Changing a nanobody's interface with an XdhC family protein

The target was an XdhC family protein from Nannocystis, possibly a single domain of it: MSRRLSLSTANLAIFTAVTAVLDGVDRRSAALATVIARTGSAPQVIGARLLLHDDGQLRGTVGGGAIEAQVLAACRAVLDDRLPRRIAAHLVRDLGMCCGGSMEVFIEHLEPPRAEAHA

The starting nanobody, numbered sequentially like the target, was: QVQLVESGGGLAKPGGSLRLSCVATGTISNINQMGWYRQAPGKDRELVAEILRSGRPYYADSVKGRFTISRDDAKNAVYLQMSDLKSEDTAVYYCNIVILKRSGYDYIVFPYWGQGTRVTVSS

Predicted starting complex, target first:
Amino acid sequence: MSRRLSLSTANLAIFTAVTAVLDGVDRRSAALATVIARTGSAPQVIGARLLLHDDGQLRGTVGGGAIEAQVLAACRAVLDDRLPRRIAAHLVRDLGMCCGGSMEVFIEHLEPPRAEAHA
Amino acid sequence: QVQLVESGGGLAKPGGSLRLSCVATGTISNINQMGWYRQAPGKDRELVAEILRSGRPYYADSVKGRFTISRDDAKNAVYLQMSDLKSEDTAVYYCNIVILKRSGYDYIVFPYWGQGTRVTVSS
């Protein structure tokens, strides 16, 4: 991953939140979405990210609009079943949207270290 | 194909109740999310409530404590119990479902929308 393309002020906040989940400081789980490929008129650059916590808190963006709604729906599915997914998200012509842009987005589940079995 | 059939809209007085129903038909094996959106005249469509496959609900702040969403996976149905209705709840309510289908190594997101059912809350 290129440091220059994937780091920004928004990505710094996302990586900070990711670290907090993975080391157990934040006890919420999350879904992390990363744009890994794009074609056509897709709205974001490769390496753009969003993070959706299991309480609905959202950080970052992958471009907004209908394509981001598809990514967020997939993030909620990942939060629900904890299975990672690679999503082909497309600009659809429904609701007056046009153009054949697409993004490939990898979505992974993040959760804090397991709690004690006898809690 | 997938078709959504909505029912239960209509006229209510402030403080009243309505129950919206939506049944998805067609070849459907897994629905990831089911929910309700609404659109008032001159406004953008907004999420009202959504329920995940696990049964976990989400609500817009404006309806928390007044509306209850539920789903029946045996019937591929989603319901919105609306209580303590207010004039600002007046809108066309749209049923929405999202299905994730595997295609090779990828999943494709398929949203489906109903035609809408009108809810009017007035004295």
């Amino acid at each position: 991953m290129s440091r220059r393309l994937s780091l920004s002020t928004a990505n710094l906040a996302i990586f900070t939140a990711v670290t907090a989940v993975l080391d157990g400081v934040d006890r919420r789980s999350a879904a992390l979405a990363t744009v890994i490929a794009r074609t056509g008129s897709a709205p974001q650059v490769i390496g753009a990210r969003l993070l959706l916590h299991d309480d609905g808190q959202l950080r970052g963006t992958v471009g907004g609009g209908a394509i981001e709604a598809q990514v967020l729906a997939a993030c909620r599915a990942v939060l629900d079943d904890r299975l990672p997914r690679r999503i082909a998200a497309h600009l659809v012509r429904d609701l007056g949207m046009c153009c054949g842009g697409s993004m490939e987005v990898f979505i992974e589940h993040l959760e804090p270290p397991r709690a004690e079995a006898h809690a | 194909q997938v078709q959504l059939v909505e029912s239960g809209g209509g006229l209510a007085k402030p403080g009243g109740s309505l129950r919206l129903s939506c049944v998805a038909t067609g070849t459907i094996s897994n629905i990831n999310q089911m929910g309700w959106y609404r659109q008032a005249p001159g406004k953008d469509r907004e999420l009202v409530a959504e329920i995940l496959r696990s049964g976990r609900p989400y609500y817009a702040d404006s309806v928390k404590g007044r509306f209850t969403i539920s789903r029946d996976d045996a019937k591929n149905a989603v319901y919105l119990q609306m209580s303590d209705l207010k004039s600002e709840d007046t809108a066309v309510y749209y049923c929405n479902i999202v299905i994730l289908k595997r295609s090779g190594y990828d999943y494709i997101v398929f949203p489906y929308w109903g035609q809408g059912t009108r809810v009017t809350v007035s004295s």

All structures and binding outcomes here were computed predictions, never measured in an experiment.

Step 1 was Y107I, in the binder's CDR3. Tyr107 lay against target Arg85 and made backbone-to-backbone hydrogen bonds with Arg86 and Ala88, pairing with a target strand. When Y107I was introduced, the predicted complex was far weaker, and the starting design remained the baseline. The variant could not be placed reliably on the target, so no contacts explained the loss.

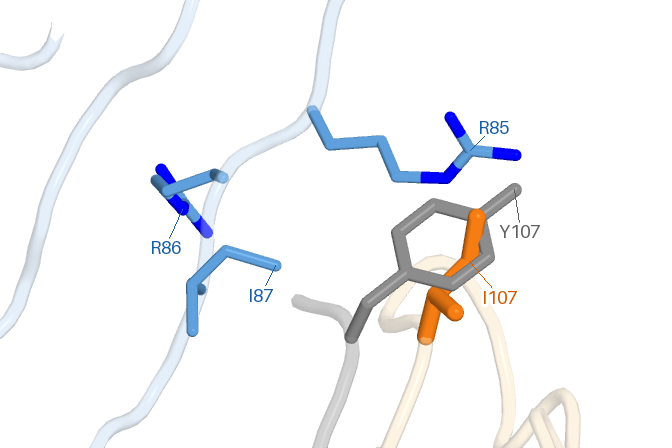
Y107I laid onto the earlier pose near target Arg85, Arg86 and Ile87, with the old side chain gray, the new one orange and target residues blue. Here and below, any dashes link polar atoms that lie close in one sampled model; the text follows the consensus of the predictions, so the two can differ.

Step 2 was D106Y. Binder Asp106 touched target Ala88 and formed a salt bridge with Arg86, but sat near the negative Glu104. The predicted effect was improved engagement, and D106Y entered the baseline. Tyr106 rested against Arg86 and Glu104 and hydrogen-bonded to both. A neutral, polar ring probably suited these opposite charges because it could engage each without repulsion.

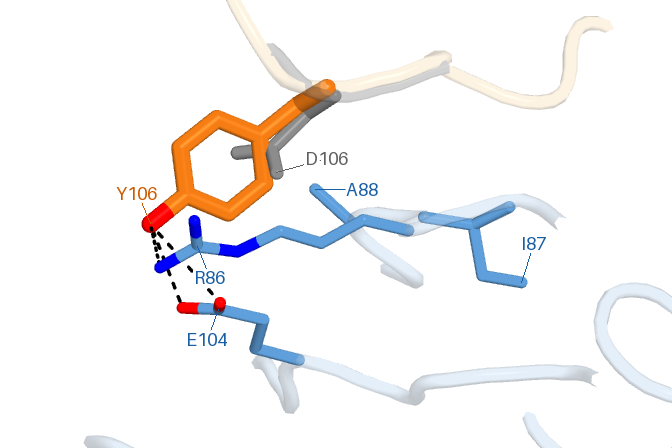
D106Y beside target Arg86, Ile87, Ala88 and Glu104.

Step 3 was Y58W, in CDR2, where Tyr58 hydrogen-bonded to the backbone of target Asp54. Under this mutation the modelled interface became neither stronger nor weaker, and the baseline stood. Trp58 only grazed target Asp55 and Gly56, so in this setting its larger ring apparently added little.

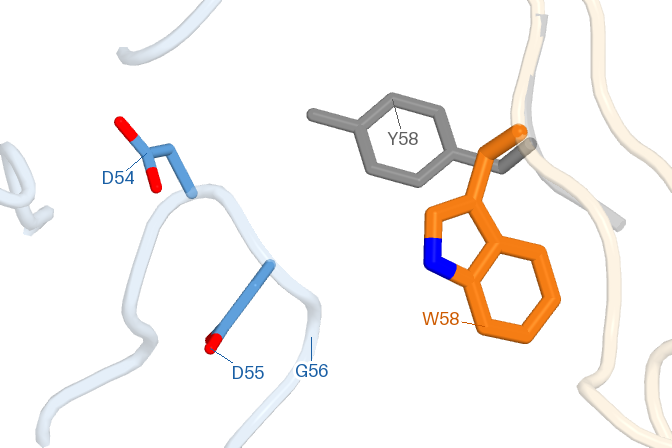
Y58W beside target Asp54, Asp55 and Gly56.

Step 4 was L100F, in CDR3. Leu100 lay between target Ala74, on a helix, and Arg85. The prediction was impaired binding, and the mutation was set aside. Phe100 kept those contacts and added Ala77, so the contacts did not explain the decline.

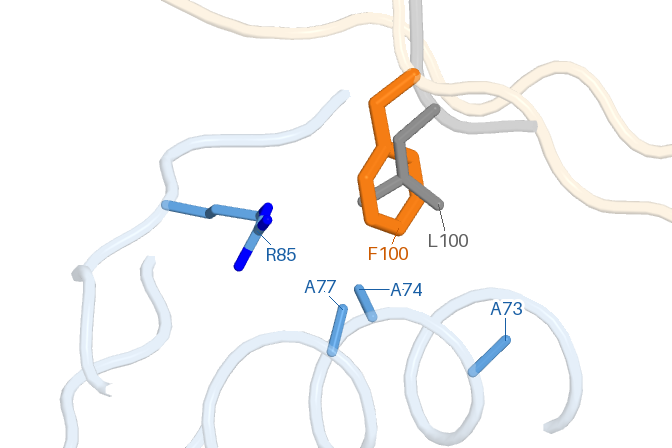
L100F beside target Ala73, Ala74, Ala77 and Arg85.

Step 5 combined R53F, L100Y and P111V. The backbone of binder Arg53 hydrogen-bonded to target Asp80, Leu100 touched Ala74 and Arg85, and Pro111 had no steady partner. With these mutations, the predicted complex was far weaker, and none was kept. The binder shifted: Phe53 lost touch, Tyr100 met Ala77 and Arg85, and Val111 reached Gln70. Backbone hydrogen bonds from binder Ser54 to Asp80 and from Tyr107 to Ala88 also disappeared. Loosening these anchors may have mattered, though no single mutation could be blamed.

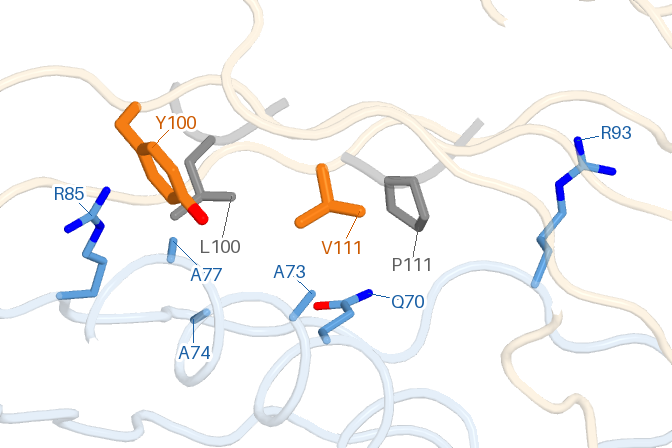
L100Y and P111V near target Gln70, Ala73, Ala74, Ala77, Arg85 and Arg93.

Step 6 was S54D, in CDR2. Ser54 hydrogen-bonded to target Asp80 through both backbone and side chain. Predicted engagement fell sharply, leaving the baseline unchanged. No dependable binding position emerged. A likely reason was that a hydrogen-bond donor had given way to a negative charge facing another carboxylate.

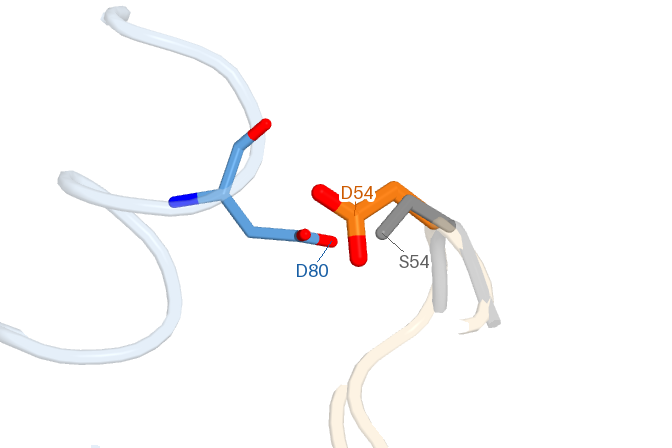
S54D laid onto the earlier pose beside target Asp80.

Step 7 was P111M, at a CDR3 proline with no lasting target contact. Under P111M the modelled interface became stronger, and the mutation joined the baseline. Met111 settled against target Ala69 and Gln70, although binder Leu100 let go of Ala74. The long, flexible side chain probably covered helix surface that proline could not reach.

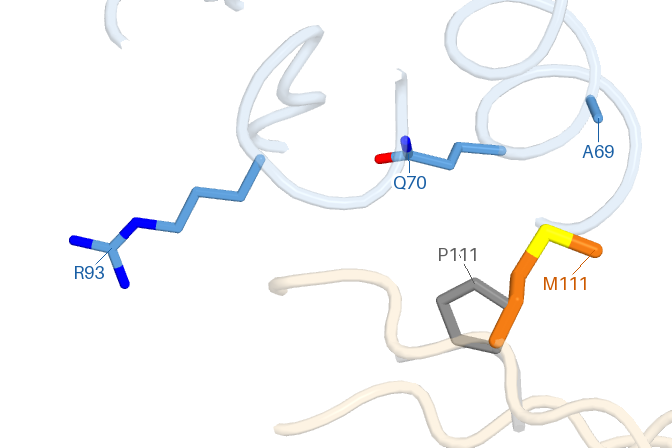
P111M near target Ala69, Gln70 and Arg93.

Step 8 was Y107T, replacing the binder tyrosine that touched target Arg85 and paired with the strand. Binding was predicted to be essentially unaltered, so Tyr107 stayed. Thr107 preserved the backbone bonds to Arg86 and Ala88 and touched Arg85 and Ile87. This suggested that the pairing mattered more than the ring, though it left unexplained why the similarly branched isoleucine had fared so badly on the starting design.

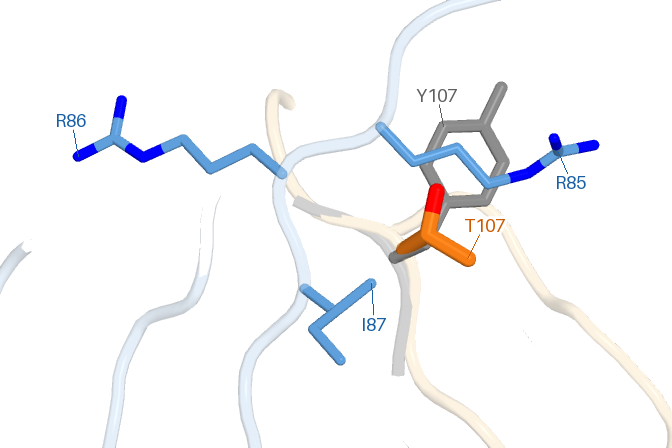
Y107T beside target Arg85, Arg86 and Ile87.

Step 9 combined Y58W, L100F and Y105S. In the baseline, Tyr58 brushed target Asp54 and Leu79, Leu100 touched Arg85, and Tyr105 skimmed Arg86. When these were introduced, the predicted complex was tighter, and all three were carried forward. Trp58 now nestled among target Leu52, Asp54, Gly56, Arg76 and Leu79. Phe100 covered Ala74 and Ala77, Ser105 hydrogen-bonded to Arg86, and the binder's framework Lys64 bonded to the backbone of target Asp55. Neither Y58W nor L100F had helped alone on an earlier baseline, and Y105S was not isolated, so the credit belonged to the combination.

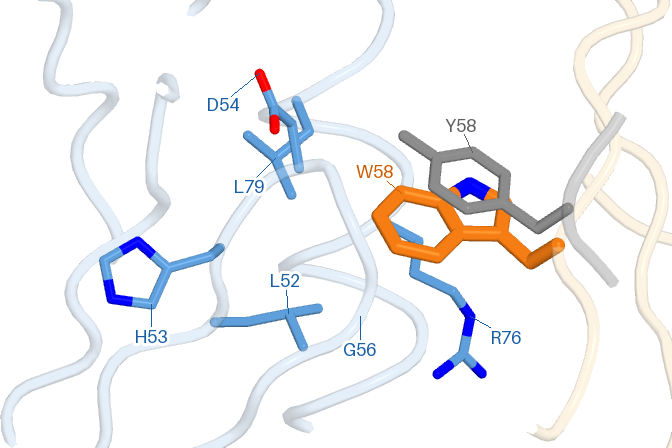
Y58W among target Leu52, His53, Asp54, Gly56, Arg76 and Leu79.

Step 10 was G55R, at a CDR2 glycine without a steady target partner. Predicted engagement was comparable to the baseline, which was retained. Arg55 found no partner either, which probably explained why the added charge mattered little.

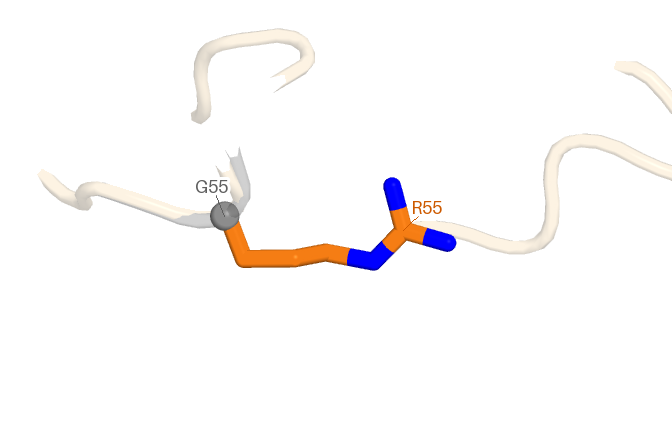
G55R, with no target residue close enough to draw.

Step 11 was F100Y, at the binder ring covering target Ala74 and Ala77. Under F100Y the modelled interface was about as strong as before, and Phe100 stayed. Tyr100 kept both contacts and hydrogen-bonded to the backbone of Ala73 and Ala74. Those bonds may only have repaid the cost of taking the hydroxyl out of water.

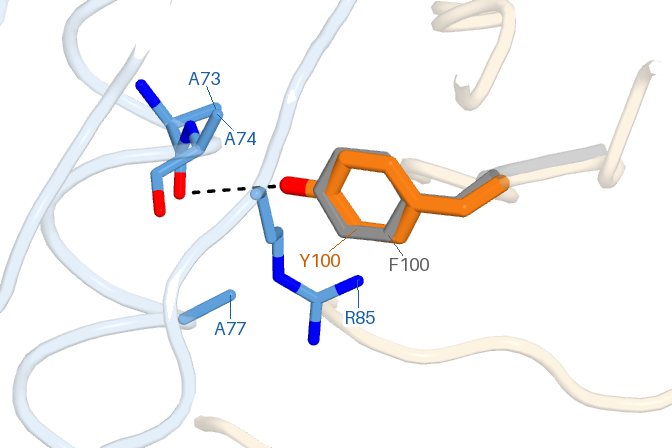
F100Y beside target Ala73, Ala74, Ala77 and Arg85.

Step 12 was K101A, at a CDR3 lysine that made no consistent target contact. The prediction was little change in binding, and the baseline held. Ala101 also stayed clear of the target, suggesting that this side chain contributed little.

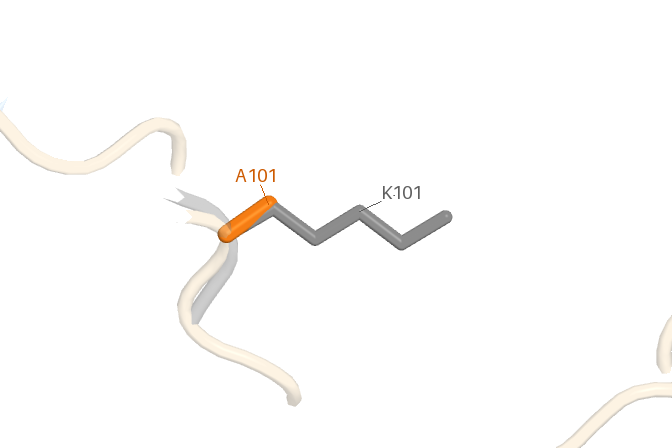
K101A, with no target residue near enough to show.

Step 13 combined R56I, F100I and V109L. Binder Arg56 hydrogen-bonded to the backbone of target Leu79, Phe100 covered Ala74 and Ala77, and Val109 touched Gln70 and Ile87. With these in place, the predicted complex was weaker, and they were dropped. Ile56 only brushed Asp80, Ile100 hardly reached Ala77 and Arg85, and Leu109 traded Ile87 for Ala73 and Ala74. The lost hydrogen bond and looser fit at position 100 were plausible causes, but could not be separated.

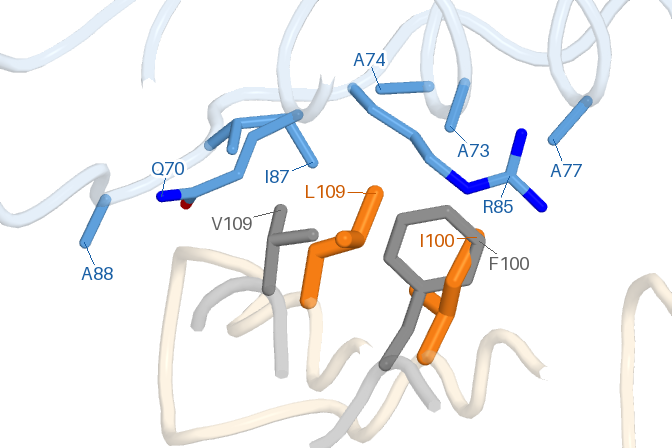
V109L and F100I near target Gln70, Ala73, Ala74, Ala77, Arg85, Ile87 and Ala88.

Step 14 combined Q33N, S105D and F110Y. Gln33, in CDR1, hydrogen-bonded to the backbone of target Ala73, Ser105 bonded to Arg86, and Phe110 had no steady contact. Their predicted effect on engagement was negligible, and none was adopted. Asn33 kept the backbone bond, probably because it offered the same amide group. Asp105 only grazed Arg86 despite its opposite charge, and Tyr110 remained unengaged.

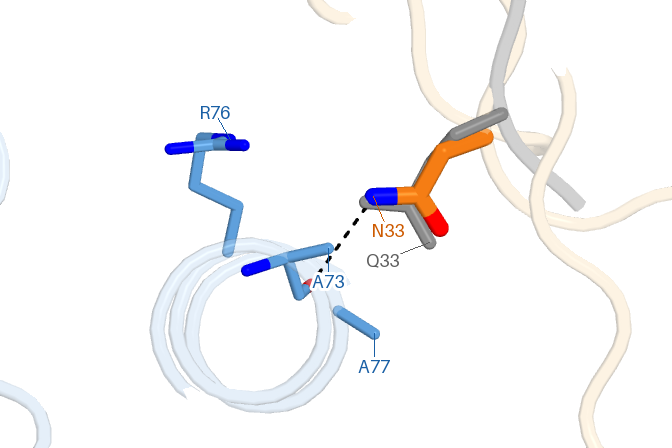
Q33N beside target Ala73, Arg76 and Ala77.

Step 15 combined S105D, Y106F and M111Y. Binder Ser105 bonded to target Arg86, Tyr106 now lay against Arg86 and Ala88, and Met111 touched Ala69 and Gln70. Under these mutations the modelled interface became far weaker, and the baseline stood. Asp105 again skimmed Arg86, Phe106 lost Ala88, and Tyr111 kept the methionine's partners. In CDR2, Arg56 lost its bond to Leu79, and Trp58 lost target Leu52 and Gly56. Since S105D had been tolerated in step 14, suspicion fell on the other two, without distinguishing them.

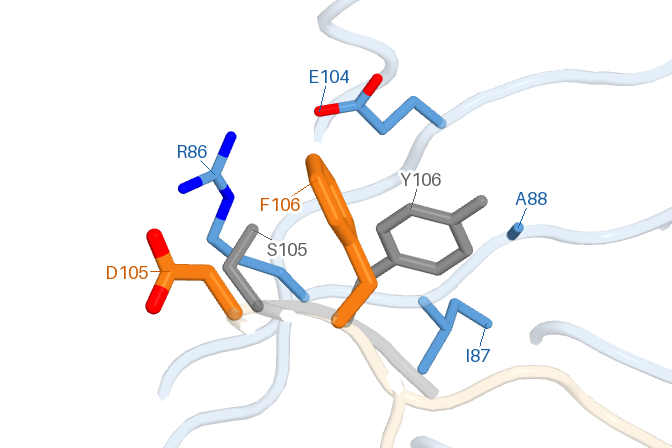
Y106F and S105D near target Arg86, Ile87, Ala88 and Glu104.

Step 16 was R56G, removing the CDR2 side chain that hydrogen-bonded to the backbone of target Leu79. The prediction was impaired binding, and Arg56 stayed. Gly56 made no steady contact, and binder Trp58 slipped off target Leu52, Asp54 and Gly56, despite new contacts elsewhere with Ala73 and Arg76. The arginine probably helped hold CDR2 in position, consistent with step 13.

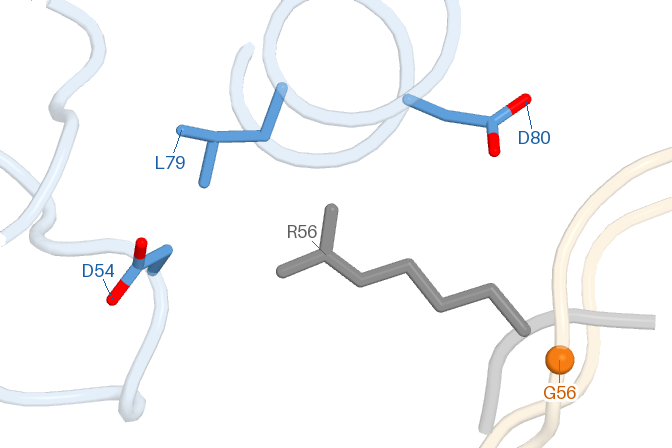
R56G near target Asp54, Leu79 and Asp80.

The best design was the step 9 baseline, carrying Y58W, L100F, Y105S, D106Y and P111M. It had a confidently modelled interface and was predicted to bind far better than the start: QVQLVESGGGLAKPGGSLRLSCVATGTISNINQMGWYRQAPGKDRELVAEILRSGRPWYADSVKGRFTISRDDAKNAVYLQMSDLKSEDTAVYYCNIVIFKRSGSYYIVFMYWGQGTRVTVSS

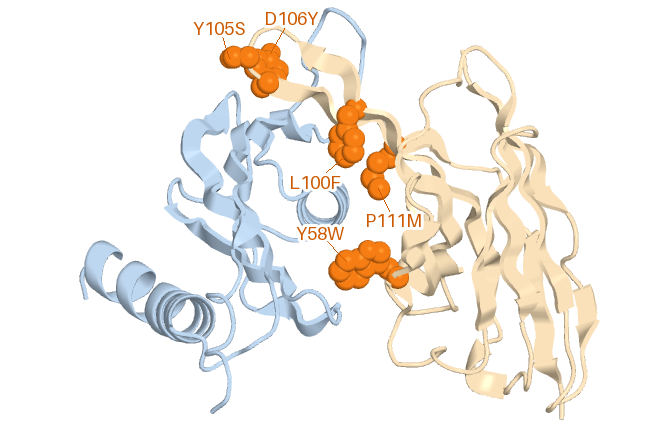
The whole final complex, with the target pale blue, the binder pale orange and side chains that differ from the start as orange spheres.

Overall, the predictions favored a binder that covered the target's helix and paired with the nearby strand. Along the helix, Met111, Val109, Val98 and Phe100 supplied nonpolar surface, Gln33 offered an amide to the backbone of Ala73, and Glu50 formed a salt bridge with Arg76. At the strand, they favored intact backbone pairing at binder position 107, with tyrosine or threonine, and a neutral tyrosine at 106 beside target Arg86. In CDR2, they favored serine at 54 facing target Asp80 and arginine at 56 reaching Leu79. Trp58, Phe100 and Ser105 were favored as a set, with tyrosine also tolerated at 100.

The predictions argued against aspartate at binder position 54, isoleucine at 107, removing Arg56, and combinations that loosened the hydrogen bonds at Leu79, Asp80 or the strand. Changes at the noncontacting binder positions 55 and 101 offered no predicted gain.